Side-chain replacements in a minibinder for ribosomal protein L7

The target was the 50S ribosomal protein L7 of Lactobacillus.

Target sequence: MHNRKKIINFLGLIQRAGKIVSGTDLVVSSIKTGKVKLVIIASDLSKATRQEIEALAQKKGLPIIDEFSELEISQAIGKTRKVLAVSDLGFSKAIQKKLNEGV

Starting binder sequence: DEEEVRRLKRYLERRVRRLLRRVRREKERRAERDGDEEIDEKLEEIEELLEEILKMIREIDDGEEDMEELEDLQEVLEISEEDFRELIRS

Modelled complex:
Amino acid sequence: MHNRKKIINFLGLIQRAGKIVSGTDLVVSSIKTGKVKLVIIASDLSKATRQEIEALAQKKGLPIIDEFSELEISQAIGKTRKVLAVSDLGFSKAIQKKLNEGV
Amino acid sequence: DEEEVRRLKRYLERRVRRLLRRVRREKERRAERDGDEEIDEKLEEIEELLEEILKMIREIDDGEEDMEELEDLQEVLEISEEDFRELIRS
């Protein structure tokens, strides 16, 4: 069991730290340039876009979080977005640790 | 509880500054030698994150509602401390 609200609030913190890349096209290009440490996709993202991002992330060995809806993601960063990336390893590890709490 | 927030802020600021000094010293030591480009990039990334954490800690008010944010920053700091230790051990 993990606290969805704590993780959503933490994404807001990462956004304020300047370590969120948001928007499908920008995230895709950032994955290709090697700046991404973790990918977040909306649970309600279209199948085609999801498959594209999953393939890129797998090729680069990047973790994906897909547990949160577009609404939850957008609430976290204050803009309407379906795809995010975290550009910092420390924040990426911290998110993954929070997801494992209560397991 | 405002007192607890102030204590945690002070404590975390000291820990961040201490780690930041260690990271900067390691960067200087490696600059005097044939460094490893991959390790140097990782040290730079850790330094940048620590500078951002320090800035965020200083911007937090002493209000009780900010305790969760400080605890989150403490967790990131602890991860950075471990990352630095592993980096210099290899």

All structures and outcomes described here were predicted by computation, and none was tested experimentally.

The first variant, Glu52Phe, left predicted binding essentially unchanged. In the binder's second helix, the glutamate had rested against target Ala17, and the ring additionally reached Leu13, Arg16 and Phe91. Losses elsewhere, including the salt bridge from binder Glu45 to target Lys37, may have offset this gain. The starting design remained the template, the best design so far.

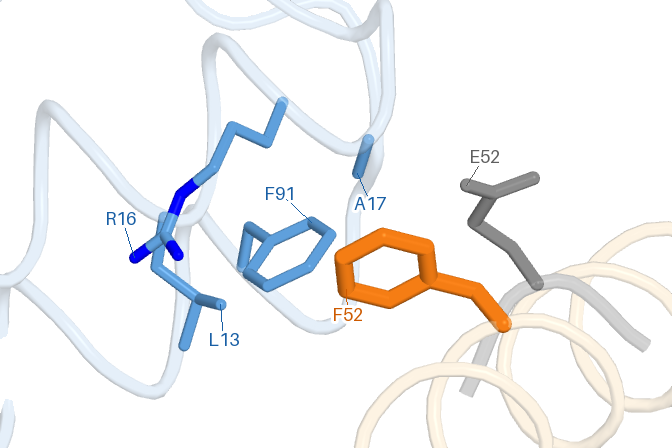
Glu52Phe, with the old side chain in gray, the new one in orange, and target Leu13, Arg16, Ala17 and Phe91 in blue. These views use one predicted model apiece and draw its polar contacts as dashes; only those that persist from model to model count as bonds in the text.

Leu49Thr, in the same helix, improved predicted binding and became the template. Leucine had lain against target Asp88 and Phe91, whereas threonine gave up Phe91 and formed a hydrogen bond to Asp88. A small hydroxyl-bearing side chain probably suited the neighboring carboxylate better than a hydrocarbon did. Binder Met56 and Val76 also gained contacts with target Arg16 and Gly90, respectively.

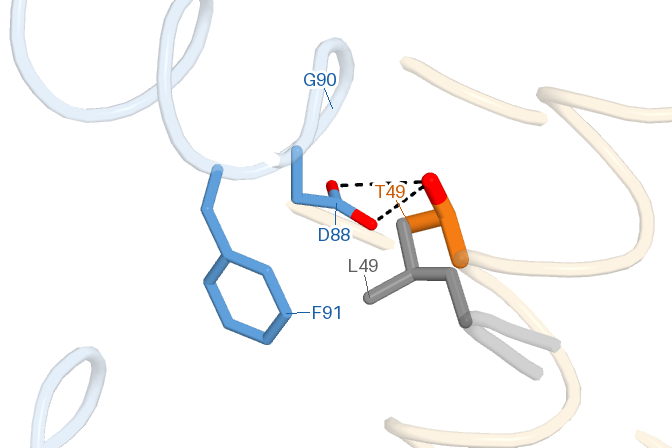
Leu49Thr beside target Asp88, Gly90 and Phe91.

Gly35Ala made no appreciable difference to computed binding and was not kept. Neither residue at this binder loop position made lasting contact with the target.

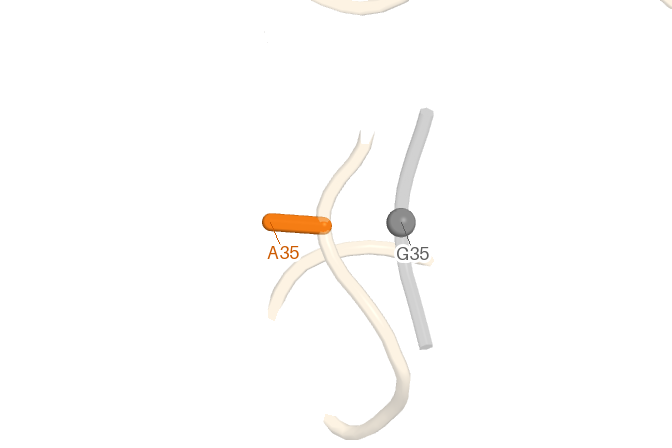
Gly35Ala, with no target residue near enough to be drawn.

With Glu48Asp/Glu69Asp, predicted affinity was higher, and both replacements were carried forward. Binder residue 48 had grazed target Lys19 and Asp88 and now brushed only Asp88. In the third helix, binder Asp69 preserved the contact with target Leu13 and the salt bridge to Arg16. Both side chains were shorter but equally charged, and their contacts did not explain the gain.

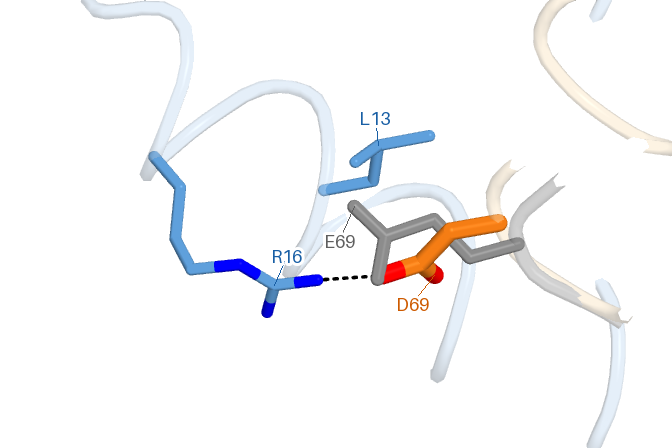
Glu69Asp with target Leu13 and Arg16.

Glu45Leu/Ile79Asn was predicted to bind far more weakly and was discarded. Binder residue 45 exchanged its salt bridge to target Lys37 for contact with Ala17. Binder residue 79 left target Lys93 and Ala94 to lie against Phe91 and hydrogen-bond to Asp88. The new interactions apparently could not make up for the lost ion pair and nonpolar packing, though either replacement might have dominated.

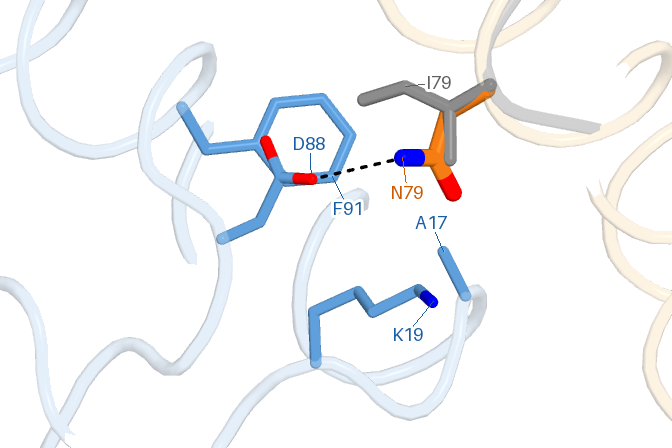
Ile79Asn near target Ala17, Lys19, Asp88 and Phe91, with the old binder overlaid on the new pose.

Computed binding went down sharply for Glu45Leu/Leu73Met/Glu75Arg/Asp83Ala, so the template stood. The variant could not be placed reliably on the target, leaving its contacts unknown. In the template, the three acids had paired with target Lys37, Lys93, Lys97 and Lys98, while binder Leu73 met target Leu13 and Phe91. Removing those acids and putting an arginine near the lysines plausibly spoiled the charge match.

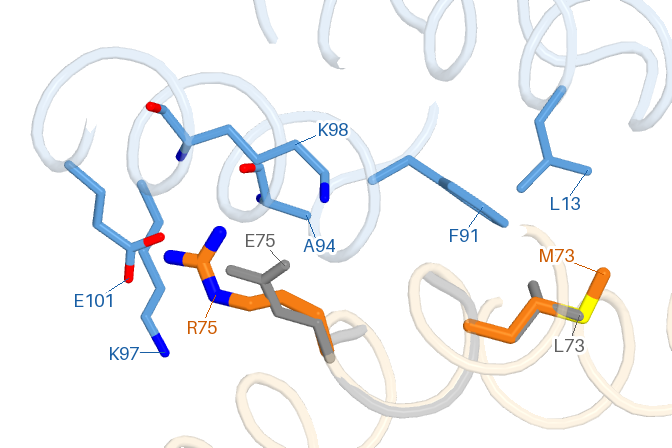
Glu75Arg and Leu73Met overlaid on the template's pose, with target Leu13, Phe91, Ala94, Lys97, Lys98 and Glu101.

Arg30Lys/Lys42Leu/Ile46Val/Asp69Val was predicted to bind more tightly, and all four replacements entered the template. Binder residues 30 and 46 had no persistent target contact before or after, and Leu42 newly skimmed target Leu89. Binder Val69 gave up the salt bridge to target Arg16, touching it and Leu13 only lightly, while binder Leu73 lost contact with Leu13. The contacts offered no clear reason for the gain, but the salt bridge was evidently dispensable here.

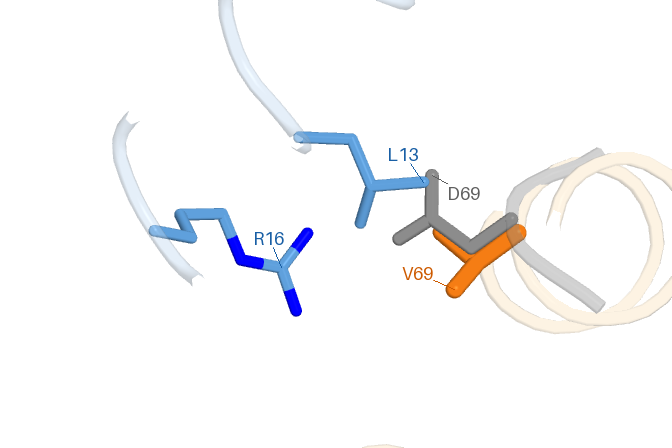
Asp69Val with target Leu13 and Arg16.

Asp72Leu/Ile79Thr reduced predicted binding and was set aside. Binder Asp72 had touched target Phe10 and paired with Lys98; leucine lost the pairing while spreading across target Lys6, Asn9, Phe10 and Leu13. Binder Thr79 retained the contacts with target Lys93 and Ala94. The missing salt bridge, or the smaller and more polar residue 79, may have outweighed the broader packing.

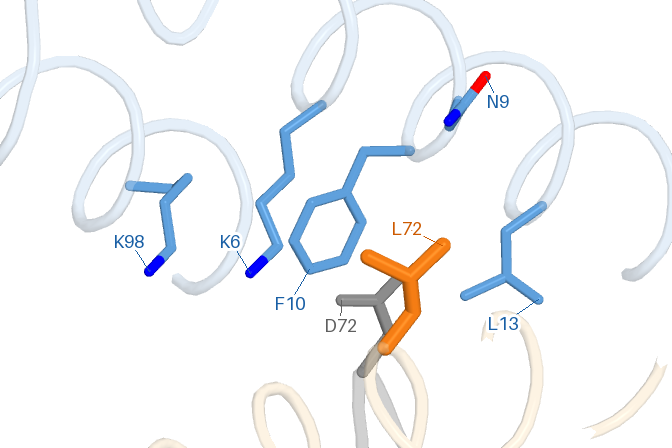
Asp72Leu among target Lys6, Asn9, Phe10, Leu13 and Lys98.

For Thr49Leu/Asp83Lys, predicted affinity was much lower, and the template was retained. Binder Thr49 had been hydrogen-bonded to target Asp88 and the backbone of Gly90; leucine, unable to form such bonds, lay against Ala17 in a shifted pose. The charge reversal at binder position 83 switched its salt bridge from target Lys93 to Asp88. Either change could have drawn the binder out of register.

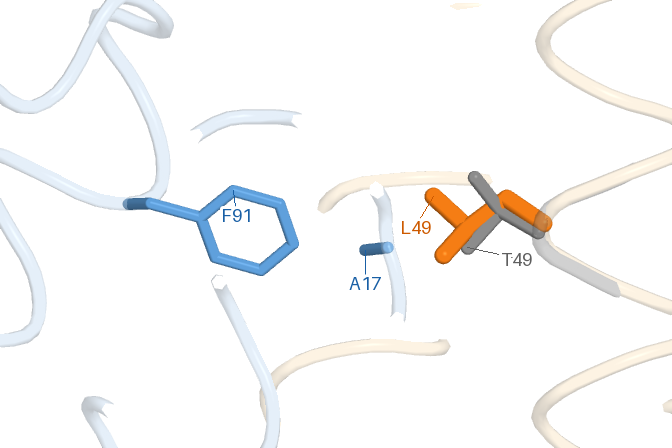
Thr49Leu near target Ala17 and Phe91, with the old binder overlaid on the new pose.

Asp48Glu/Met56Phe/Val69Pro/Ile79Met greatly reduced predicted binding and was not adopted. Binder residues 48 and 69 remained marginal contacts. Binder Phe56 kept target Leu13 but traded Ala17 for Arg16, and binder Met79 added target Lys97. Meanwhile, binder Glu52 lost its packing against target Ala17 and Phe91. The bulky ring may have disturbed the fit, or proline the third helix, but the effects were not separated.

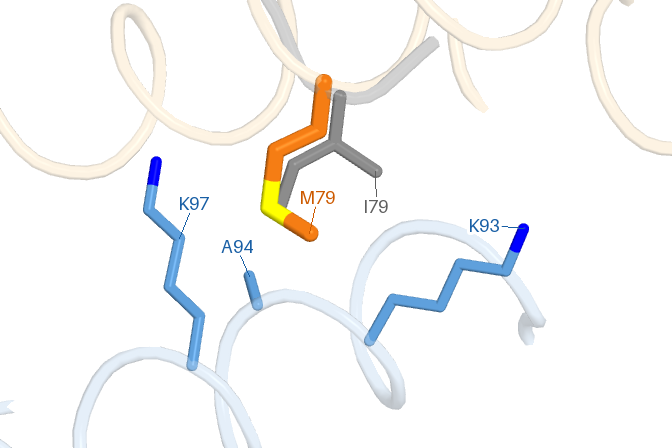
Ile79Met with target Lys93, Ala94 and Lys97.

Glu45Leu/Leu73Phe/Glu75Lys/Val76Thr was predicted to bind much more weakly, leaving the template as it was. No dependable structure of the complex emerged. The variant removed the acidic partners of target Lys37 and Lys98, enlarged a side chain that had met target Phe91, and placed a hydroxyl where valine had covered target Phe10, Gly90 and Phe91. Both charge pairing and nonpolar fit may have suffered.

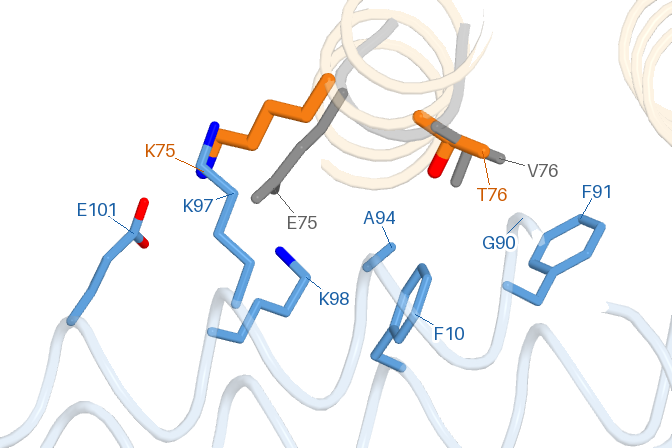
Val76Thr and Glu75Lys overlaid on the template's pose, with target Phe10, Gly90, Phe91, Ala94, Lys97, Lys98 and Glu101.

With Glu52Thr, computed binding went up, and this variant became the template. Threonine touched the same target residues as glutamate had, Ala17, Lys19 and Phe91, while binder Thr49 and Ile53 gained contact with Phe91. The shorter side chain probably let the second helix settle more closely around that ring.

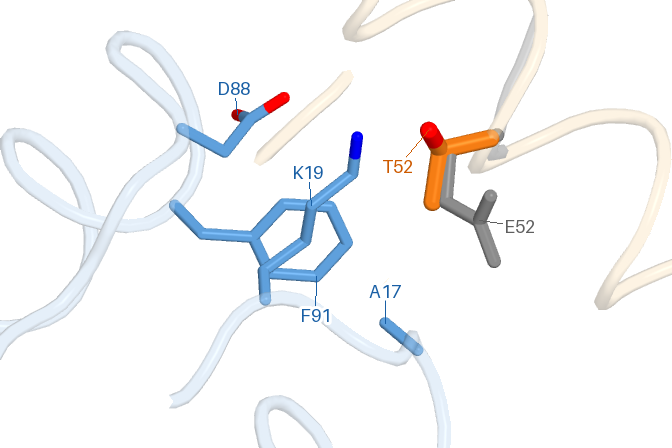
Glu52Thr with target Ala17, Lys19, Asp88 and Phe91.

Glu75Asp left predicted affinity about the same and was not carried forward. The shorter acid maintained the salt bridge to target Lys98 and no longer sat close to the like-charged Glu101. That repulsion therefore seemed to have cost little.

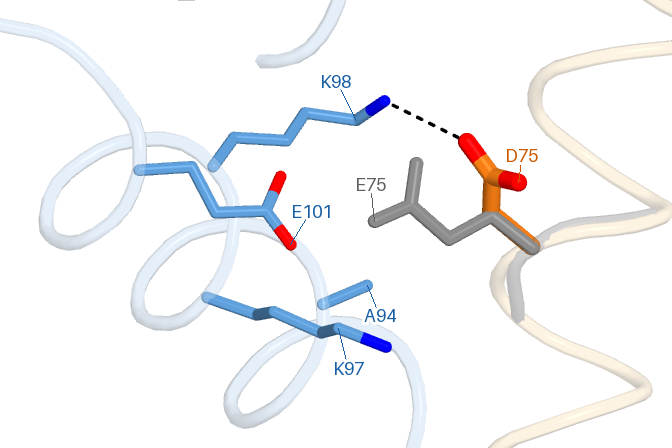
Glu75Asp with target Ala94, Lys97, Lys98 and Glu101.

After Glu41Gln, predicted binding was effectively unchanged, and the template was kept. Neither side chain engaged the target consistently. The contact between binder Ile53 and target Phe91 disappeared without evident penalty, suggesting that it mattered little by itself.

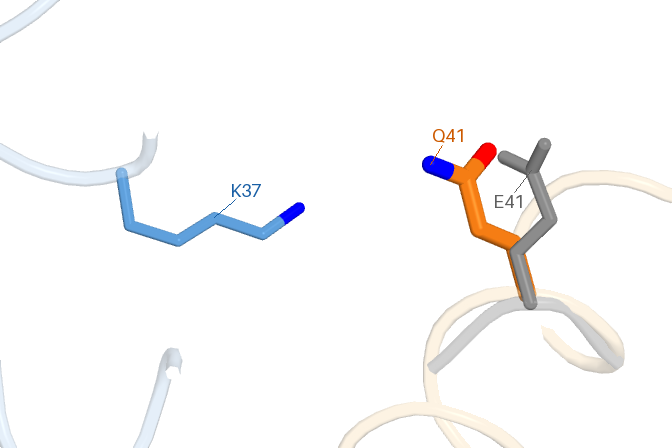
Glu41Gln with target Lys37.

Lys27Phe/Asp34Gly/Ile79Val/Asp83Thr held computed binding roughly level and did not displace the template. Binder positions 27 and 34 stayed clear of the interface. Binder Val79 kept target Lys93 but lost Ala94, and binder Thr83 replaced the salt bridge to Lys93 with a hydrogen bond. This end of the third helix appeared to tolerate a smaller hydrophobe and a neutral polar partner.

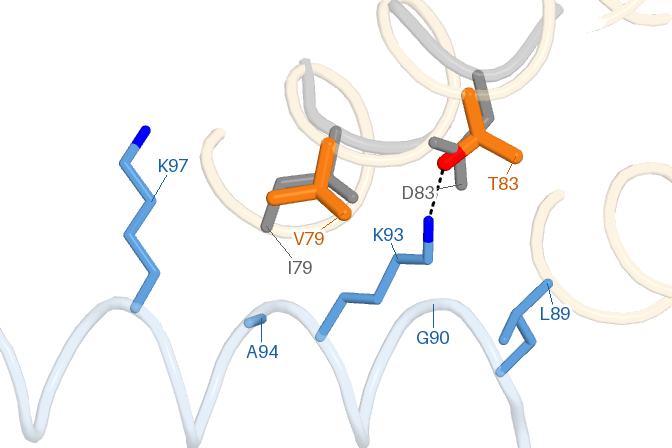
Ile79Val and Asp83Thr with target Leu89, Gly90, Lys93, Ala94 and Lys97.

Thr52Phe gave a far lower predicted affinity and was rejected. The ring still met target Lys19 and Phe91 but lost Ala17, and binder Asp83 ceased packing against target Lys93. Phenylalanine had been neutral here in the starting design, but it then replaced glutamate among different neighbors. It now probably undid the closer fit that threonine allowed.

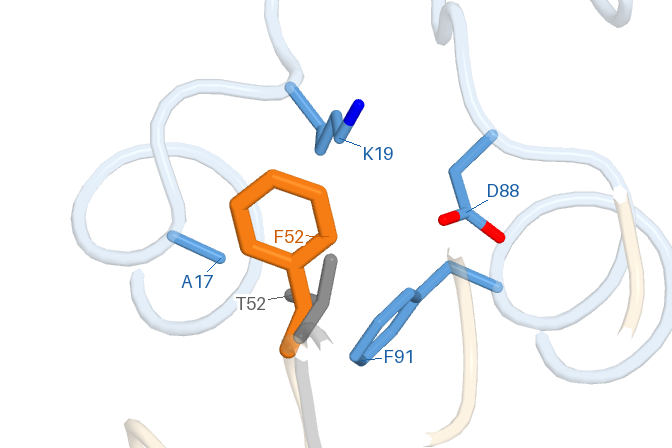
Thr52Phe with target Ala17, Lys19, Asp88 and Phe91.

The best design overall was the template established by Glu52Thr. Relative to the start, it carried Arg30Lys/Lys42Leu/Ile46Val/Glu48Asp/Leu49Thr/Glu52Thr/Glu69Val and was predicted to bind far more tightly.

Final binder sequence: DEEEVRRLKRYLERRVRRLLRRVRREKERKAERDGDEEIDELLEEVEDTLETILKMIREIDDGEEDMEVLEDLQEVLEISEEDFRELIRS

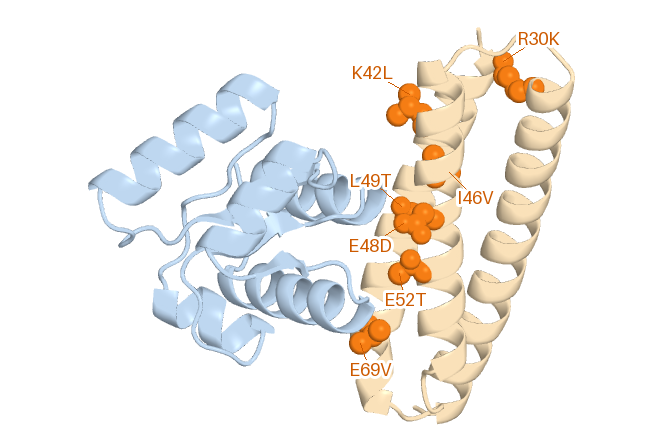
The final complex, with the target in pale blue, the binder in pale orange, and side chains that differ from the start as orange spheres.

The predictions favored a binder whose second and third helices covered the nonpolar surface formed by target Phe10, Leu13, Ala17 and Phe91. The clearest preferences, each isolated by a single replacement, were for threonine at binder position 49, hydrogen-bonded to target Asp88 and the Gly90 backbone, and for a compact threonine at 52. Nonpolar binder residues Met56, Val69, Leu73 and Val76 completed the cover, with Ile79 against target Lys93 and Ala94, although their individual contributions were not tested.

Around this surface, the predictions favored acids at binder positions 45, 48, 72, 75 and 83, facing target Lys37, Lys19, Lys98 (shared by 72 and 75) and Lys93. Either acid served at 75, and threonine at 83 was tolerated alongside valine at 79. The models disfavored an aromatic ring in place of Thr52. On the less certain evidence of combined replacements, they also disfavored removing the acid at 45 or 72, positive charge at 75 or 83, polar residues at 76 or 79, and proline within the third helix. Reaching more target residues did not by itself improve predicted binding; close fit and matched polar groups appeared to matter more.